Edits to a minibinder against a bacterial transcriptional regulator

The target was a bacterial transcriptional regulator, with the sequence: MANEICPVRDVIARISDKWSILSIYALGAYGKLRFSELIHKIDGISHRMLTVTLRNLEGDGYIKRTVYAEVPPRVDYELTELGRSLMQELSGIIGWAEKNGKEILAFRNKK

The starting minibinder had the sequence: NAIDFVEDTILLTGGLNKKAEKDLKKVFKKIRKALEDLEDDPSAKNGQAFDDAVEELLDFAEKNGQDKDQFHNYIGMIKYYALQEVPELAYFPQ

The predicted pose of the binder on its target:
Amino acid sequence: MANEICPVRDVIARISDKWSILSIYALGAYGKLRFSELIHKIDGISHRMLTVTLRNLEGDGYIKRTVYAEVPPRVDYELTELGRSLMQELSGIIGWAEKNGKEILAFRNKK
Amino acid sequence: NAIDFVEDTILLTGGLNKKAEKDLKKVFKKIRKALEDLEDDPSAKNGQAFDDAVEELLDFAEKNGQDKDQFHNYIGMIKYYALQEVPELAYFPQ
């Protein structure tokens, strides 16, 4: 079989970084957002990292970038149907982290 | 291109006095030079120099009473364009 395991690993690898997860979550939680709003909602992300992250998510079909010919111009980002399905799965993991975070931190800080 | 478009937009909508317009043109000259250098030699160093040049727009916005959120949006547009011109930017350390 030519690609027995590659789709799953590729999909996971491309979305498993902190910035991709946080970007999908922000768009799922707040809806359509501008670049400036994402910069403010994703603590610590650089402009280049956000741009790269959004370009990669757009390229994989998780988000849609819409340019409106206004003055000044407006660019909006939002989840696609595929991105919303991913967000649904991520929300479960985030909920688990919120529920278990104190216990995890307690183990980490035992020393 | 997006760099020319953003500069023109700021000049048209910013209510800038002549000194501020001169300062803006200097920032965009740096941005264009940094992009040319990056296009000629895609490297982490030139990528950082391009980032630094583009982000001078935030300092400009603060100094000249411009809408900082709108300038963040302009930066996003400029960097998105640069990724089209120099795809290697996606892979340099940040």

All structures and outcomes described here were computed, and none was tested in the laboratory.

Trial 1 combined F5L and Y80F, and the parent, at this stage the starting design, was predicted to remain by far the better binder. In the parent's first helix, Phe5 rested on target Pro73. In its fourth, Tyr80 lay against target Arg55 and Arg65 and hydrogen-bonded to Glu58, a bond that phenylalanine cannot make without a hydroxyl. The variant could not be placed reliably on the target, and this trial alone did not separate the edits.

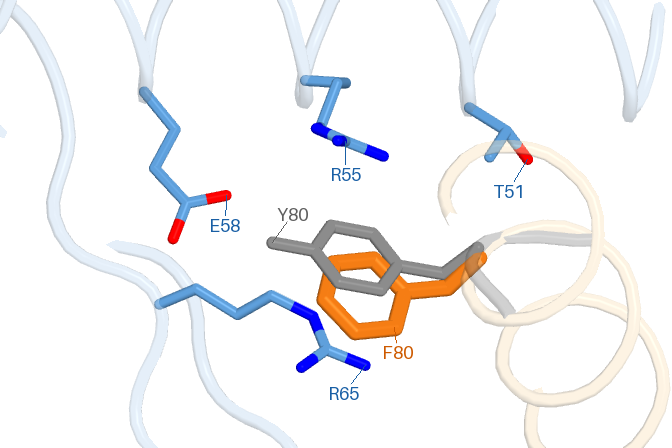
Y80F laid onto the parent's pose near target Arg55, Glu58 and Arg65, with the old side chain gray, the new one orange and target residues blue. The close-ups each come from a single predicted structure, whose polar contacts are dashed; some don't hold up in repeat predictions, and the text doesn't count them.

In trial 2, introducing Y80L and Q94N sharply lowered the predicted affinity. Leucine removed both the ring and the hydroxyl of Tyr80, while asparagine shortened the binder's terminal Gln94, which had touched target Arg48 and Met49. No dependable binding mode emerged, and either change could have been responsible.

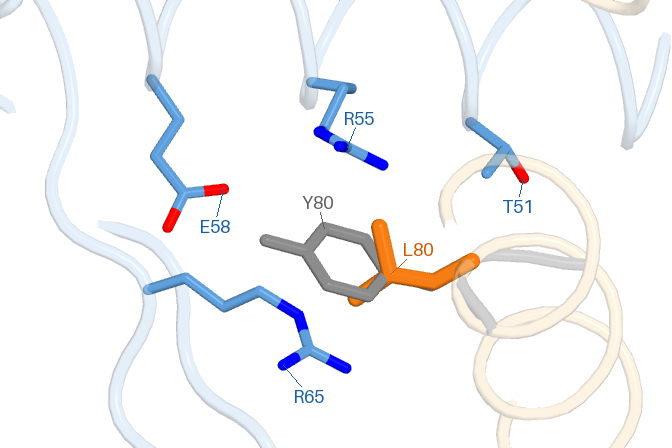
Y80L laid onto the parent's pose near target Arg55, Glu58 and Arg65.

The binder with Y80K, in trial 3, was expected to bind far less avidly than the parent. Its position on the target was unresolved. Lysine might in principle pair with target Glu58, but it brings a positive charge toward Arg55 and Arg65 and lacks a flat face to lay against them. The site appeared to suit tyrosine's combination of ring and hydroxyl.

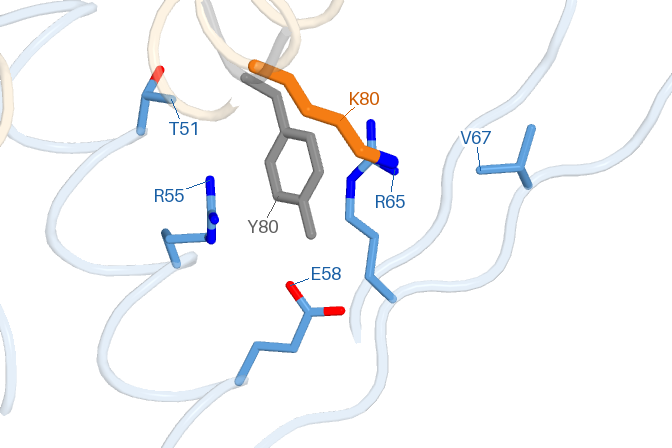
Y80K laid onto the parent's pose near target Arg55, Glu58 and Arg65.

In trial 4, H72F was computed to be strongly unfavorable. Binder His72, in the fourth helix, had leaned on target Ser36 and hydrogen-bonded to His47. The phenylalanine variant gave no trustworthy complex, perhaps because a larger, wholly nonpolar ring fitted poorly among these polar residues.

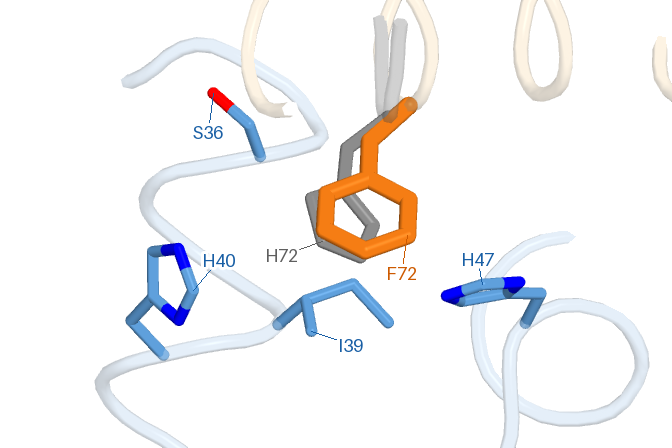
H72F beside target Ser36, Ile39, His40 and His47.

Trial 5 made D51E, and the parent was predicted to outperform the variant by a wide margin. Asp51, in the binder's third helix, had packed against target Arg48 and formed a salt bridge with it. Glutamate kept the charge, yet the binding mode became uncertain, suggesting that the reach of the carboxylate also mattered.

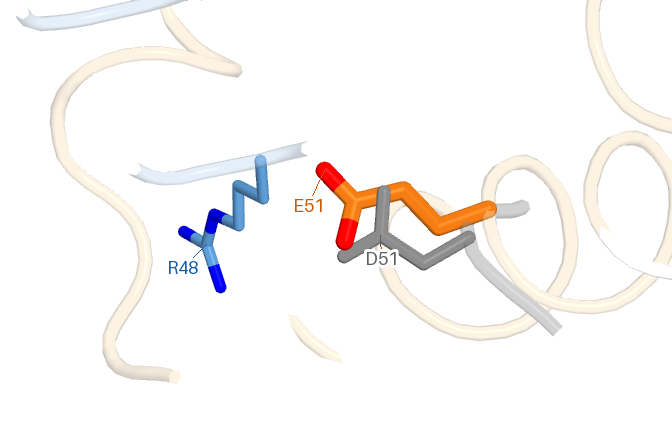
D51E beside target Arg48.

Introducing I75P in trial 6 greatly reduced the modelled affinity. Binder Ile75 had lain against target His47, and the variant had no well-defined placement. Proline lacks the amide hydrogen needed within a helix, so it probably distorted the fourth helix, which supplied much of the interface.

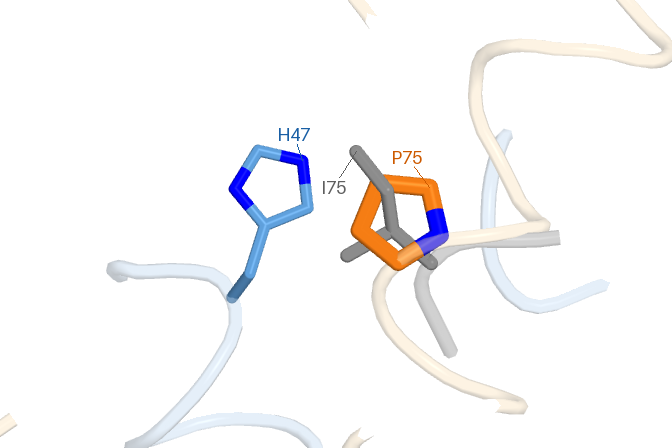
I75P laid onto the parent's pose near target His47.

With G76A, in trial 7, the binder was expected to hold the target much less tightly than the parent did. Gly76, also in the fourth helix, only grazed target Phe35 and Thr51. Alanine normally stabilizes a helix, but here no reliable complex formed, possibly because the close approach left no room for even a methyl group.

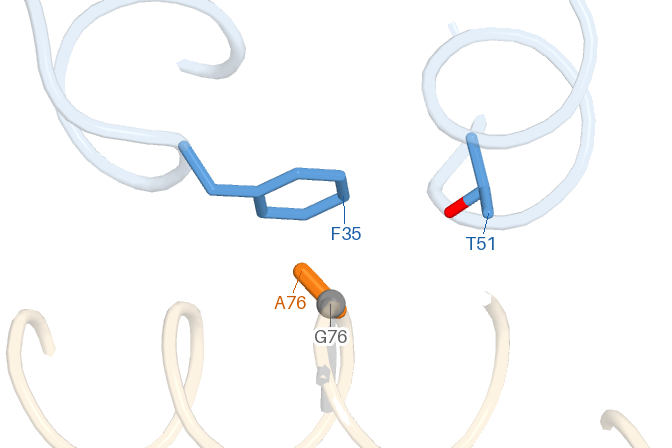
G76A laid onto the parent's pose near target Phe35 and Thr51.

In trial 8, H72Q was predicted to be favorable, and the variant became the parent. Binder Gln72 kept the contact with target Ser36 but lost the hydrogen bond to His47, so the contacts did not explain the gain. Set beside H72F, the result suggested that polarity at this position mattered more than that particular bond.

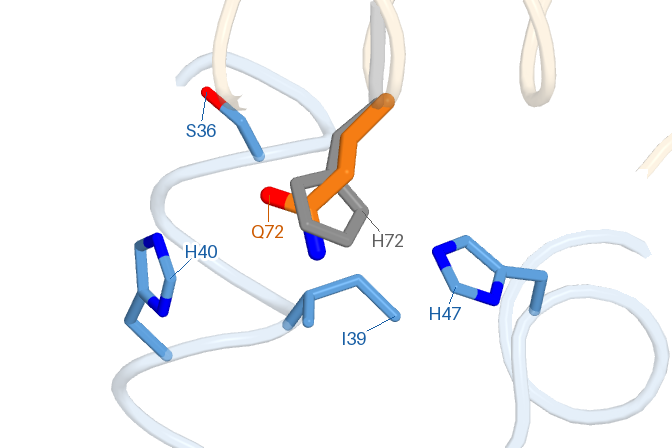
H72Q beside target Ser36, Ile39, His40 and His47.

Trial 9 made F92L, leaving the new parent much the better binder in the predictions. Phe92, in the binder's terminal loop, had hydrogen-bonded through its backbone to target Arg48. Leu92 made no lasting contact, the binder shifted on the target, and its Leu83 came away from target Arg55. Since the lost bond belonged to the backbone, the side chain presumably acted indirectly, through the shape of this parent's loop.

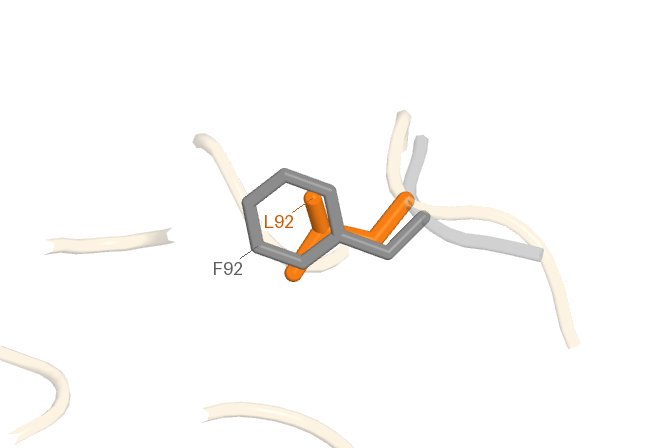
F92L with the parent laid onto the variant's pose, and no target residue near enough to be drawn.

In trial 10, introducing T9M caused a large drop in predicted affinity. Thr9, in the binder's first helix, had sat against Pro72 in a target loop. The variant's placement was uncertain, and the longer methionine may have crowded a spot that a compact side chain already filled.

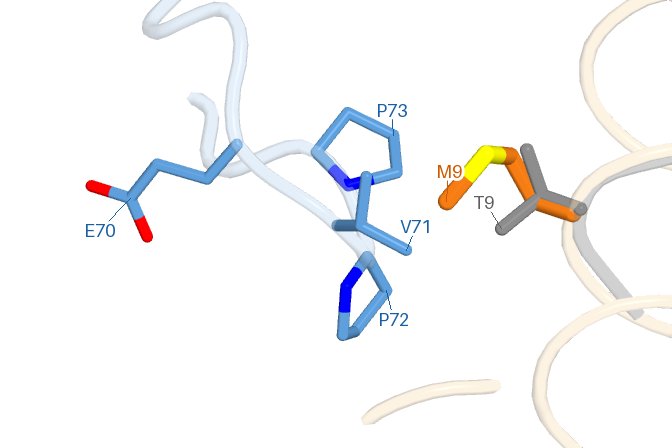
T9M laid onto the parent's pose near target Glu70, Val71, Pro72 and Pro73.

The binder with I75Q and F92K, in trial 11, was expected to bind far more weakly than the parent. Glutamine replaced the nonpolar surface that Ile75 presented to target His47, and lysine added a positive charge where the backbone of Phe92 met target Arg48. No credible complex was obtained, and the effects of the two edits could not be told apart.

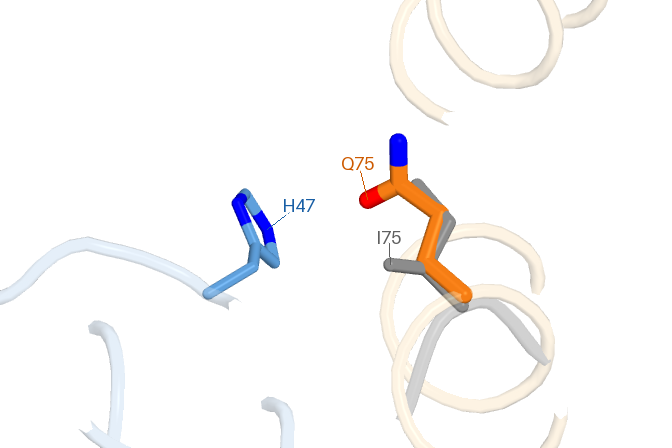
I75Q laid onto the parent's pose near target His47.

In trial 12, Q94R was computed to be highly unfavorable. In this parent, Gln94 touched target Ser46 and hydrogen-bonded to it. The arginine variant had no settled binding mode, plausibly because its bulky, positive side chain was unwelcome near target Arg48.

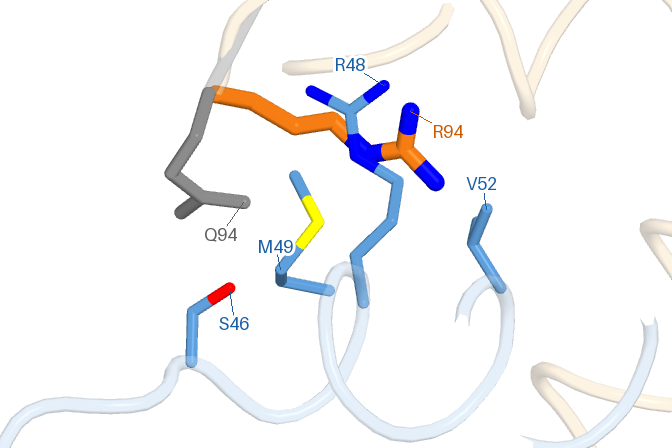
Q94R laid onto the parent's pose near target Ser46, Arg48, Met49 and Val52.

Trial 13 combined F5L with Q72H, and the variant was predicted to outperform the parent, which it replaced. Leu5 rested on target Pro73 as phenylalanine had, and the restored His72 again hydrogen-bonded to target His47. Binder Asn73 gained packing against target Ser36, while the backbone bond from Phe92 to target Arg48 was lost.

Because Q72H undid the earlier edit, this design differed from the start only by F5L. Leucine therefore appeared to be an improvement on that background, although its unchanged contact did not show why. The comparison also pointed to Y80F as the damaging edit in trial 1.

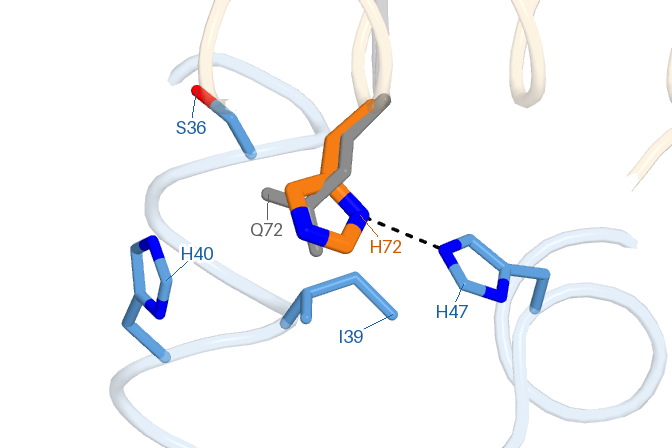
Q72H beside target Ser36, Ile39, His40 and His47.

Introducing D69S in trial 14 lowered the computed affinity steeply. Asp69, early in the binder's fourth helix, had hydrogen-bonded to target His40. The variant could not be positioned with confidence, and the shorter, uncharged serine was probably a poor substitute as a partner for the histidine.

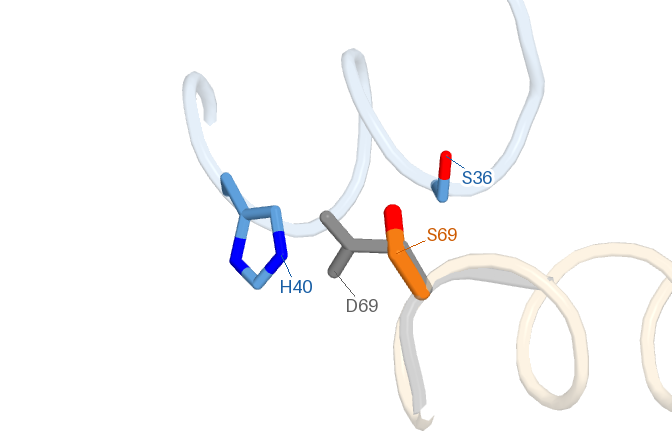
D69S laid onto the parent's pose near target Ser36 and His40.

The binder with K79Y, in trial 15, was expected to bind more avidly than the parent and was carried forward. Lys79, in the fourth helix, had touched target His47 and Thr51, and tyrosine kept these contacts while also reaching Arg48. Elsewhere, binder Glu55 gained a hydrogen bond to target His47, Tyr80 settled against Thr51, and Phe92 recovered its backbone bond to Arg48. The benefit could have come from the added packing or from removing a positive charge near the arginine.

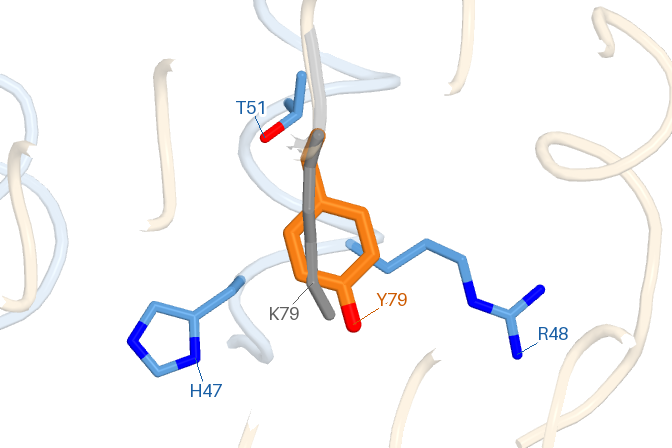
K79Y beside target His47, Arg48 and Thr51.

In trial 16, the pairing of E55R and N73K was predicted to be very unfavorable. Binder Glu55, in the third helix, had bonded to target His47. Asn73, in the fourth, had nestled against target Arg34 and Ser36 and hydrogen-bonded to both the backbone and side chain of the serine. The variant gave no reliable pose. Both edits put long, positive side chains against a basic surface, but their separate effects were unknown.

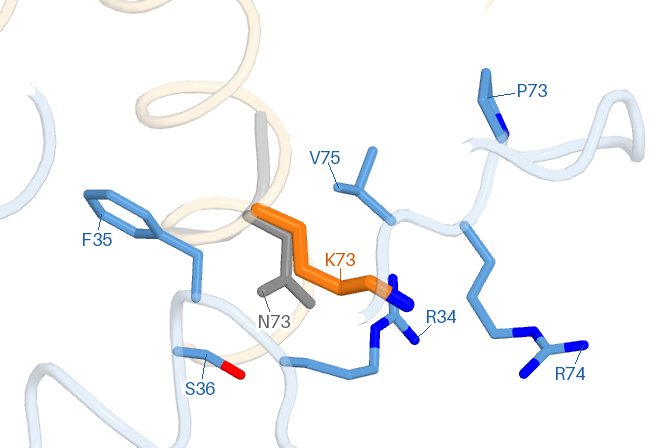
N73K laid onto the parent's pose near target Arg34, Phe35 and Ser36.

Trial 17 made F92L in the current parent, and the variant was predicted roughly to match it, so the parent was kept. Leu92 retained the backbone bond to target Arg48, although binder Asp51 no longer packed against that arginine. The contrast with trial 9 showed that the edit's effect depended on its background, and Tyr79 may have helped to steady this region.

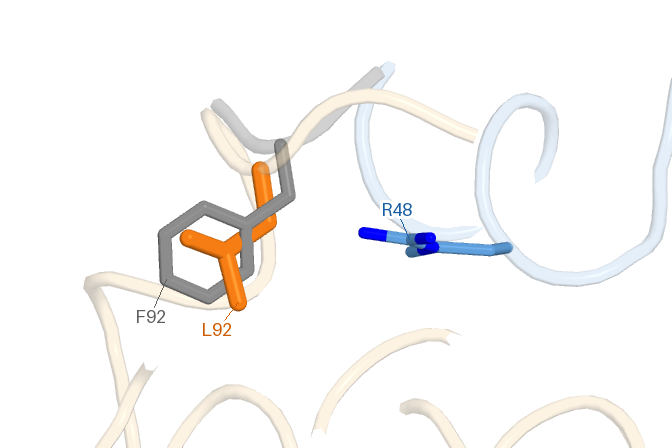
F92L beside target Arg48.

In trial 18, introducing L12T and L58H left the predicted affinity about the same, and neither was retained. Leu12, in the binder's first helix, had only brushed target Val71, as Leu58 in the third helix had His47. Neither replacement made a persistent contact, and the bond from binder Glu55 to target His47 disappeared. These contacts thus seemed peripheral.

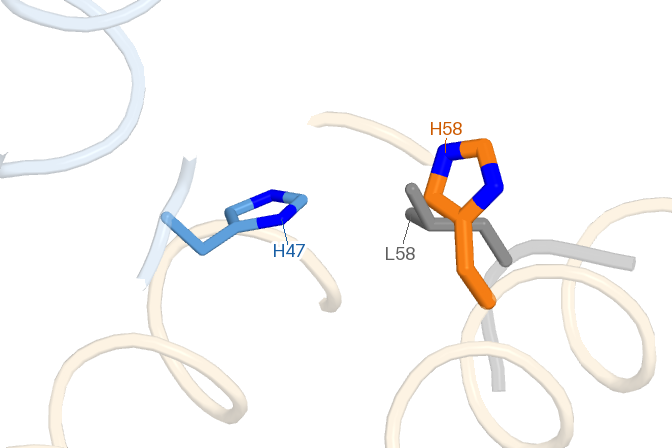
L58H beside target His47.

The binder with Y79E, in trial 19, was expected to bind about as avidly as the parent, which again stood. Glu79 packed against target Arg48 and Thr51 but no longer touched His47. An aromatic ring was apparently not essential here. Tyrosine and glutamate both reached Arg48 and both lacked lysine's positive charge, which may explain their similar performance.

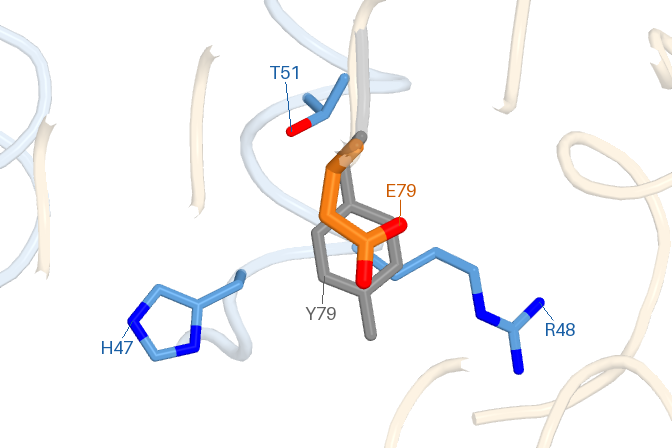
Y79E beside target His47, Arg48 and Thr51.

The best design overall came from trial 15 and carried F5L and K79Y, with histidine restored at position 72. It had a confidently modelled interface and was predicted to bind far better than the starting design. Its sequence was: NAIDLVEDTILLTGGLNKKAEKDLKKVFKKIRKALEDLEDDPSAKNGQAFDDAVEELLDFAEKNGQDKDQFHNYIGMIYYYALQEVPELAYFPQ

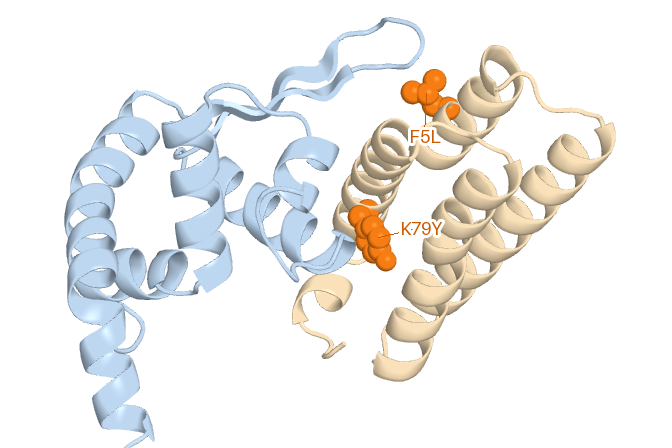
The final complex, with the target pale blue, the binder pale orange and side chains that differ from the start shown as orange spheres.

Overall, the predictions favored a binder whose intact fourth helix carried most of the interface. Along it, they favored Asp69 to bond with target His40, a polar histidine or glutamine at 72, and the minimal Gly76 opposite target Phe35 and Thr51. Position 79 did well with tyrosine or glutamate against target Arg48, whereas position 80 needed tyrosine, among the residues tried, to lie on target Arg55 and Arg65 and bond to Glu58. Binder Asn73 on target Ser36 and Ile75 on His47 were best left alone, though the evidence came from paired edits or proline. Binder Gln70, Tyr74, Met77 and Leu83 also contributed contacts but were never varied.

Outside that helix, the predictions favored Leu5 and the compact Thr9 against the target's proline loop, the short acid Asp51 paired with target Arg48, and a terminal loop offering its backbone to that arginine and Gln94 to Ser46. They argued against added positive charge facing this arginine-rich surface, extra bulk at binder positions 9 and 76, a nonpolar ring at 72, and proline within the fourth helix.